Designing a minibinder against a rubrerythrin-domain protein

The target is the rubrerythrin diiron-binding domain-containing protein of a Nitrososphaerales archaeon.

Target sequence: MGTADDLSKYLYCSAILEEEVAKAYQKISEKVSDKEVAYLLEYIAKDSFKHAVAFKALTIHLKHQINYGDCVKMMGEAWVKAIEEAKRYAARDDEVTLSELKRILQEFESYEGYASEEYLTILYTEVVKLLTDHYNIDLQDYKTLVEWIIEDEKRHIQILTLIKRRIAEQAA

Starting binder: MKKVISDVVKFTEKLAKEKGIDAEKVVKDIKSLPDDVSPISLLPKVFFALKSSGFSKKNVAEVLEFLKELLKSQ

Folding the sequences together gives this model.
Amino acid sequence: MGTADDLSKYLYCSAILEEEVAKAYQKISEKVSDKEVAYLLEYIAKDSFKHAVAFKALTIHLKHQINYGDCVKMMGEAWVKAIEEAKRYAARDDEVTLSELKRILQEFESYEGYASEEYLTILYTEVVKLLTDHYNIDLQDYKTLVEWIIEDEKRHIQILTLIKRRIAEQAA
Amino acid sequence: MKKVISDVVKFTEKLAKEKGIDAEKVVKDIKSLPDDVSPISLLPKVFFALKSSGFSKKNVAEVLEFLKELLKSQ
Repeated sequence: MGTADDLSKYLYCSAILEEEVAKAYQKISEKVSDKEVAYLLEYIAKDSFKHAVAFKALTIHLKHQINYGDCVKMMGEAWVKAIEEAKRYAARDDEVTLSELKRILQEFESYEGYASEEYLTILYTEVVKLLTDHYNIDLQDYKTLVEWIIEDEKRHIQILTLIKRRIAEQAA
Repeated sequence: MKKVISDVVKFTEKLAKEKGIDAEKVVKDIKSLPDDVSPISLLPKVFFALKSSGFSKKNVAEVLEFLKELLKSQ
């Protein structure tokens, strides 16, 4: 099984994760009463939905069928935990107070938070570098799109920092 | 990938000793990877093993950079 097949699996499984993360951020944004925080969370959610579409588009040219079991094998148990964590937050229907949001964001960034934007940024950066630098996979038409996704993930970290600062200011 | 896995385990053990981190679980997780693991799959699996084991973000980056250099030498 060649590098192109592994790339197809990676991109598809990444799309599934981005979609579930997007649903989590979207739900939280709908349940927070602070309008500015809600809009910033929705910004992240909309970007994550776009990333899921982009990754799926990148797999269309590889014409390979990927199922859930393929993702478990390719990405490992941590991917499963990240999916489950995102689904748990996406299923939340209660209002989210700023105190609860602080805890939720800490969980995303904690030692056990598998859906953290920082770790997603690292994973995408390292895989793109390996693909372009060593395996000579030419992403020509899609290189810029992948680079935009990486920059978006870095921006999401900055947005989350801004939200945490706003939460701290309101608690004072 | 047997040689690559062995080498990244050795590097991780050395780094963990320098930083006072208990590497037992991360080493076990990395050693359990199959000899035919894809290079693309190896990176995220090592990353998540390290994330769960108390390595700082800087030290995780050091291990991943070492692993990338090993993969390039294939």

All structures and effects on binding here are computed predictions, not measurements.

I'm worried P44V+K68R might wreck binding. Should I be? In the starting binder, P44 in helix 3 rests on target L123, and K68 in helix 4 forms a salt bridge with target E126.

Result: No, binding is predicted to improve, and this design becomes the current lead. V44 contacts target Y10 and M75, while R68 keeps the bridge and also lies against target K129 and L130. Either added packing could explain the gain.

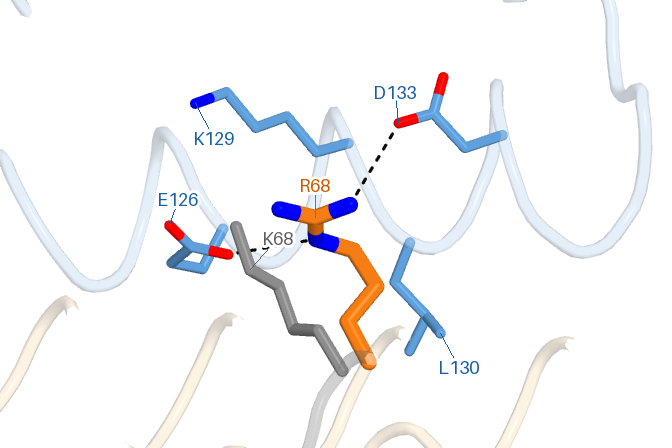
K68R beside target E126, K129, L130 and D133, with the old side chain gray, the new one orange and target residues blue. Here and below, any dashes link polar atoms that lie close in one sampled model; the text follows the consensus of the predictions, so the two can differ.

What consequence does K45I+F48L+K72R have for binding? Binder K45 hydrogen-bonds to the backbone of target K73 and touches M75, F48 rests on target A78, and K72 grazes target D133 and H134.

Result: Predicted binding weakens, and the lead stands. No reliable complex emerges. Isoleucine cannot make the lysine's side-chain hydrogen bond, which is one possible cause.

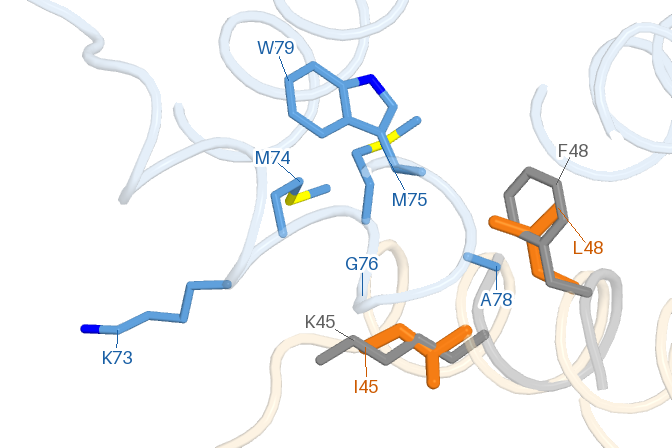
K45I+F48L near target K73, M75 and A78.

Should F55V+K57G go into affinity maturation? The backbone of binder loop residue F55 hydrogen-bonds to target Y119. K57, in helix 4, lies against target E118, Y119 and I122, forming a salt bridge with E118.

Result: Optional; modelled binding is about the same, so the lead stays. V55 keeps the backbone bond, and G57 makes almost no contact, suggesting that the salt bridge is dispensable.

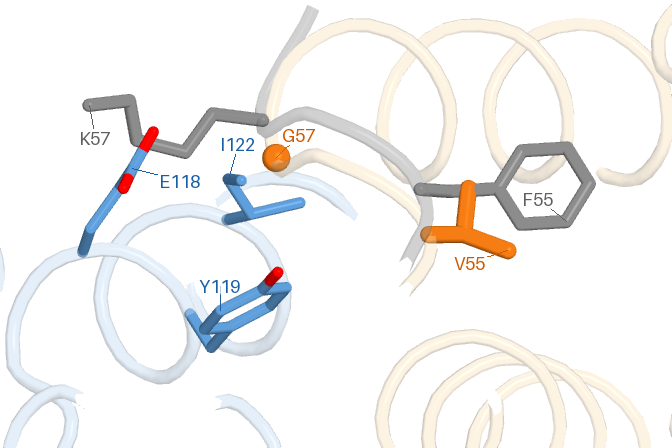
F55V+K57G near target E118, Y119 and I122.

Does F48L+F55Y+K57R raise binding? In the current lead, F48 touches target A78, F55 bonds to target Y119, and K57 pairs with target E118.

Result: It doesn't; predicted binding falls, and the design is dropped. The bond and bridge survive, and L48 touches target M75 and A78, but binder K45 loses M75. F48L appears in both weaker designs so far, making it a suspect, though it is never tested alone.

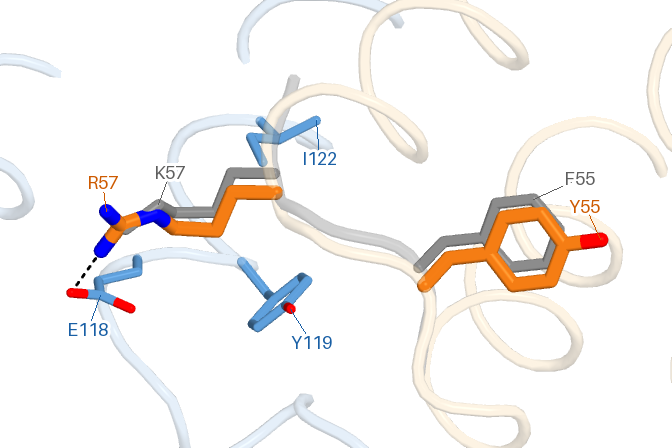
F55Y+K57R near target E118, Y119 and I122.

How would P39R+K57R change engagement with the target? Binder P39, in helix 3, rests on target Y135, and K57 meets target E118, Y119 and I122.

Result: Computed engagement is essentially unchanged, and the lead is kept. R39 only brushes target L130 and H134, while R57 retains the E118 bridge. The proline's contact seems to matter little.

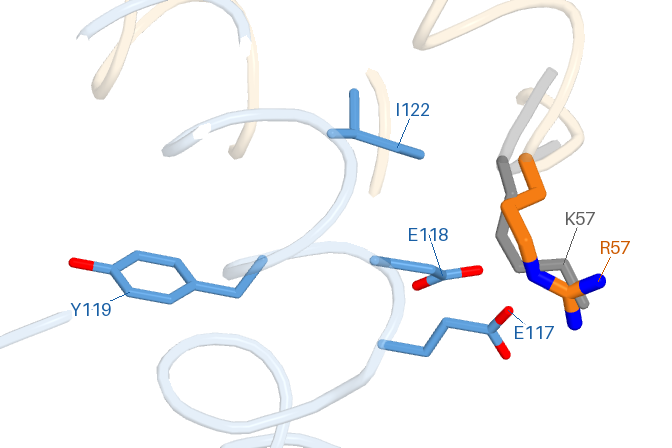
K57R near target E118, Y119 and I122.

Does I40A+F48I+K57R lose or gain affinity relative to the current lead? Binder I40, in helix 3, nestles among target D6, L7, Y10, M74 and L131. F48 touches target A78, and K57 pairs with target E118.

Result: It loses predicted affinity and is set aside. The binder shifts: A40 reaches only target T3 and L131, I48 moves onto target Y10, M74 and M75, and R57 makes no bridge. Binder S41 also loses target M74. Alanine may be too small to anchor this largely hydrophobic patch.

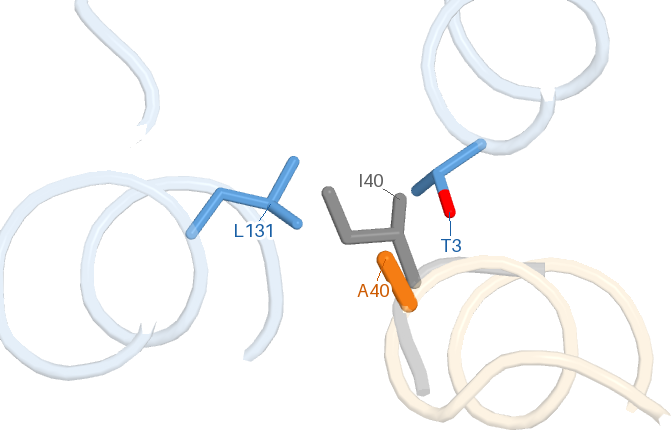
I40A near target T3 and L131, with the old binder laid onto the new pose.

Should I worry about I40Y+R68K? Binder I40 occupies the patch around target L7, Y10 and L131, while R68 bridges to target E126 and touches K129 and L130.

Result: Yes, binding is predicted to worsen sharply, with no dependable pose, so the lead holds. The starting binder already accommodates lysine at 68, so the likelier problem is a tyrosine too bulky for the isoleucine's site.

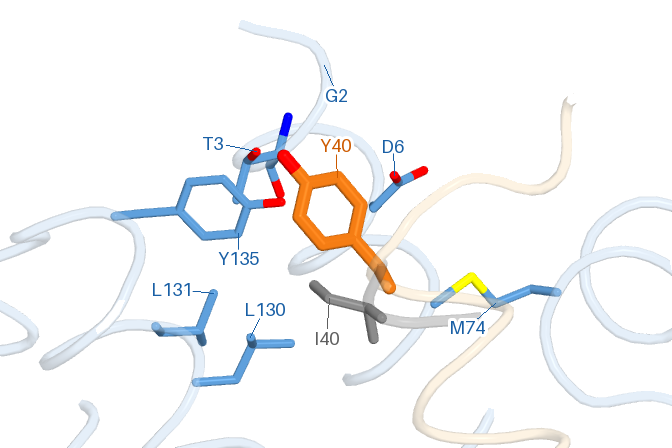
I40Y near target T3, D6, M74 and L131, with the variant laid onto the earlier design's pose.

What does I40H+S41G+F47A do to binding? All three sit in binder helix 3: I40 in its hydrophobic patch, S41 hydrogen-bonded to the backbone of target M74, and F47 against target Y119 and L123.

Result: Predicted binding becomes much weaker, and the design is discarded. The binder cannot be placed with confidence. Adding polarity at 40, removing a hydroxyl and losing an aromatic ring could each contribute.

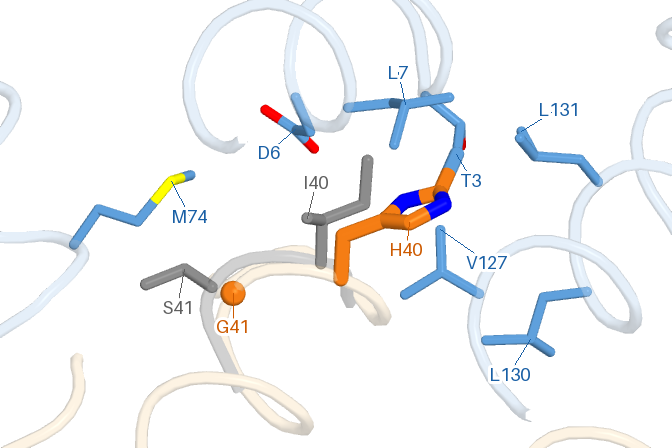
I40H+S41G near target D6, L7, M74 and L131.

Is S41T+K57L worth including in affinity maturation? Binder S41 touches target M74 and bonds to its backbone, while K57 lies along target E118, Y119 and I122.

Result: No; it is expected to undermine binding severely, leaving no trustworthy pose, and the lead remains. Since glycine is tolerated at 57, the lost bridge alone is an unlikely cause. Threonine's extra methyl may crowd target M74, or leucine may fit poorly.

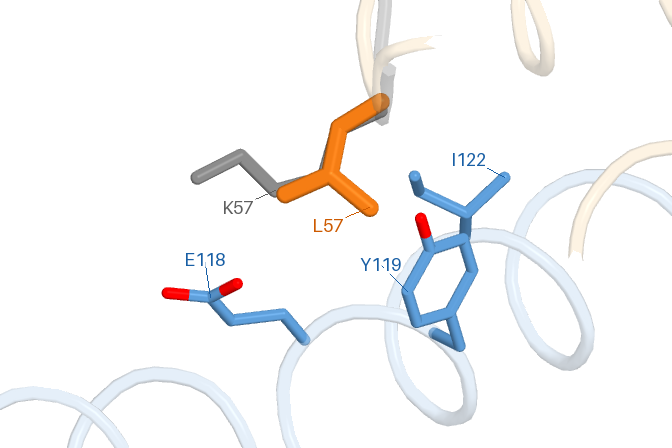
K57L near target E118, Y119 and I122.

Say whether V60R+A61I raises binding. In binder helix 4, V60 grazes target Y119 and I122, and A61 grazes target I122 and E126.

Result: It doesn't; predicted binding is flat, and neither replacement is kept. R60 forms a salt bridge with target E118 and I61 settles on target I122. However, binder K51 and F55 lose their contacts with target Y119, perhaps cancelling the gains.

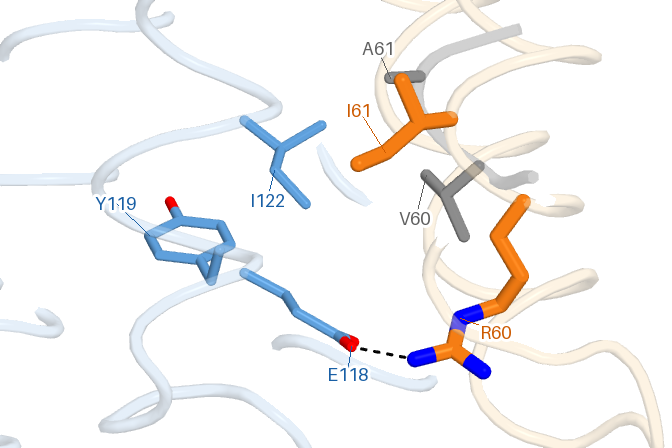
V60R+A61I near target E118, Y119 and I122.

How would S56F+K57W+K72H affect engagement? Binder loop residue S56 just reaches target Y119, K57 pairs with target E118, and K72 skims target D133 and H134.

Result: Modelled engagement weakens greatly, and the lead is retained. No convincing complex forms. Two large neighboring rings may crowd the surface around target Y119, though K72H cannot be excluded.

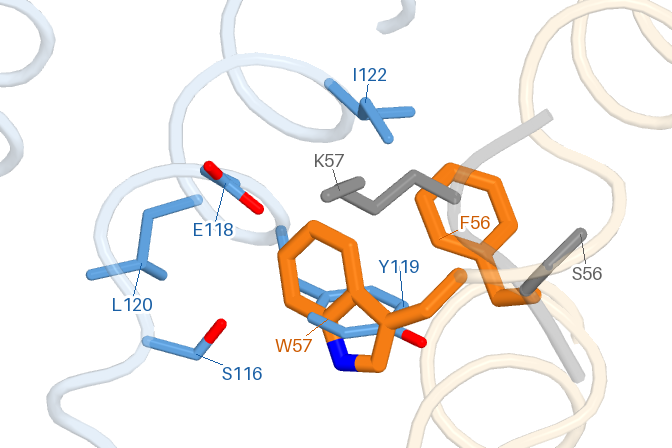
S56F+K57W near target E118, Y119 and I122, with the variant laid onto the earlier design's pose.

Could you tell me whether F48D+K51V loses or gains affinity? In binder helix 3, F48 touches target A78, while K51 rests on target Y119 and hydrogen-bonds to the backbone of target S110 and G113.

Result: It gains substantially in predicted affinity and becomes the current lead. D48 touches target G76 and hydrogen-bonds to the backbone of E77 and A78. These begin a target helix, where exposed amides probably welcome a carboxylate, something leucine and isoleucine cannot offer. V51 packs against target A78 and Y119, and binder K25 gains a salt bridge with target E77, although S41 loses its bond to target M74. The two replacements' contributions cannot be separated.

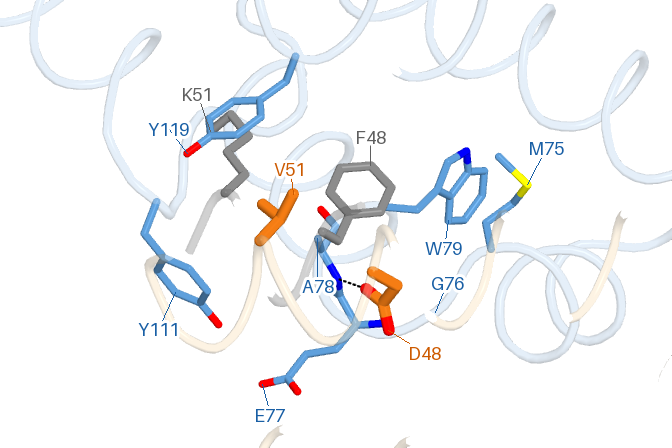
F48D+K51V near target G76, E77, A78 and Y119.

Might I40N+K57R wreck binding? In the new lead, I40 contacts target D6, L7, Y10, V127 and L130. K57 keeps its contacts around target E118 and also bonds to the backbone of target E109.

Result: Yes, predicted binding is far worse, with no reliable pose, and the design is dropped. K57R is tolerated alongside P39R, so suspicion falls on putting polar asparagine into a hydrophobic site.

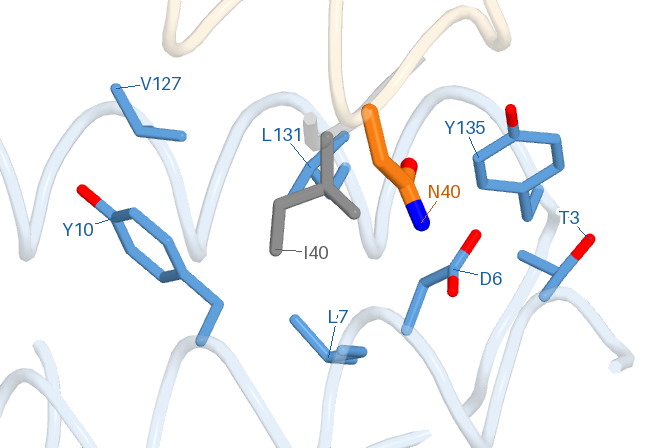
I40N near target L7, Y10, V127 and L131.

What consequence does S52I+S56G+K57P have? Binder S52, in helix 3, brushes target E77 and A78, S56 brushes target Y119, and K57 bonds to target E109 and E118.

Result: Predicted binding becomes stronger, making this the current lead. I52 lies against target E77, A78 and K81, while G56 still makes little contact. P57 gives up the polar bonds but rests on target E118 and Y119. Added packing at 52 may help, as may glycine and proline shaping the turn into helix 4.

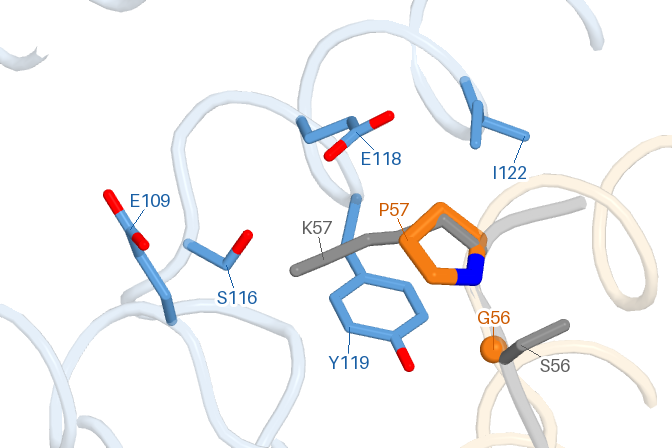
S56G+K57P near target E109, E118 and Y119.

Should E65K+L71I go into affinity maturation? In binder helix 4, E65 sits near the like-charged target E126, while L71 touches target L130 and makes a backbone hydrogen bond with H134.

Result: Optional; computed binding seems unaffected, so the lead stays. K65 removes the repulsion but hardly reaches target E126, and I71 packs against target L130 and H134 without the bond. Neither appears to add much.

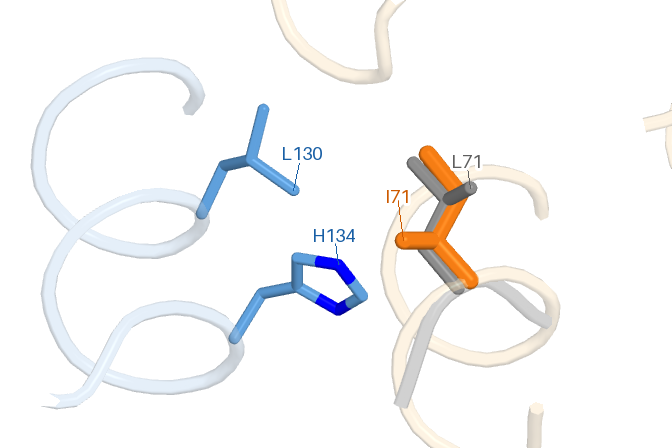
L71I near target L130 and H134.

The best design carries P44V+F48D+K51V+S52I+S56G+K57P+K68R and is predicted to bind far better than the starting binder, with a confidently modelled interface.

Final binder: MKKVISDVVKFTEKLAKEKGIDAEKVVKDIKSLPDDVSPISLLVKVFDALVISGFGPKNVAEVLEFLRELLKSQ

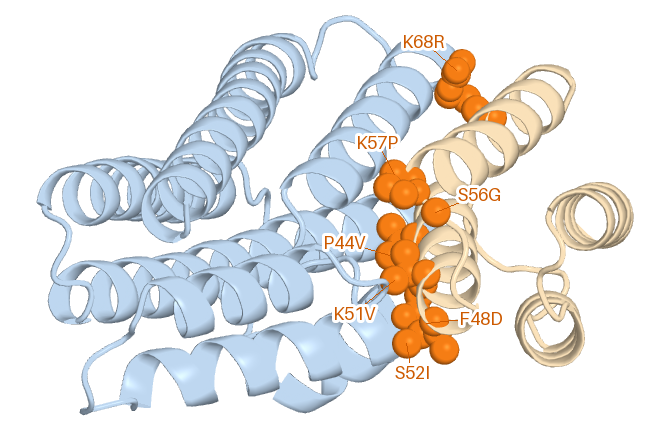
The final complex, with the target pale blue, the binder pale orange and side chains that differ from the start as orange spheres.

The predictions favor a largely hydrophobic face on binder helix 3: I40 against target L7, L130 and L131, V44 against target Y10, M74 and M75, F47 against target Y119 and L123, and V51 and I52 around target A78. They also favor precisely placed polar groups, with D48 meeting the backbone of target E77 and A78, and R68 pairing with target E126 and D133. A compact G56 and P57 suit the turn beside target Y119, where extra salt bridges to target E118 show no clear benefit.

Because replacements come in groups, these preferences are inferences. The predictions argue most consistently against small, polar or aromatic substitutes for binder I40. They also advise caution with leucine or isoleucine at 48, large hydrophobic residues at 56 and 57, and changes to S41 or K45.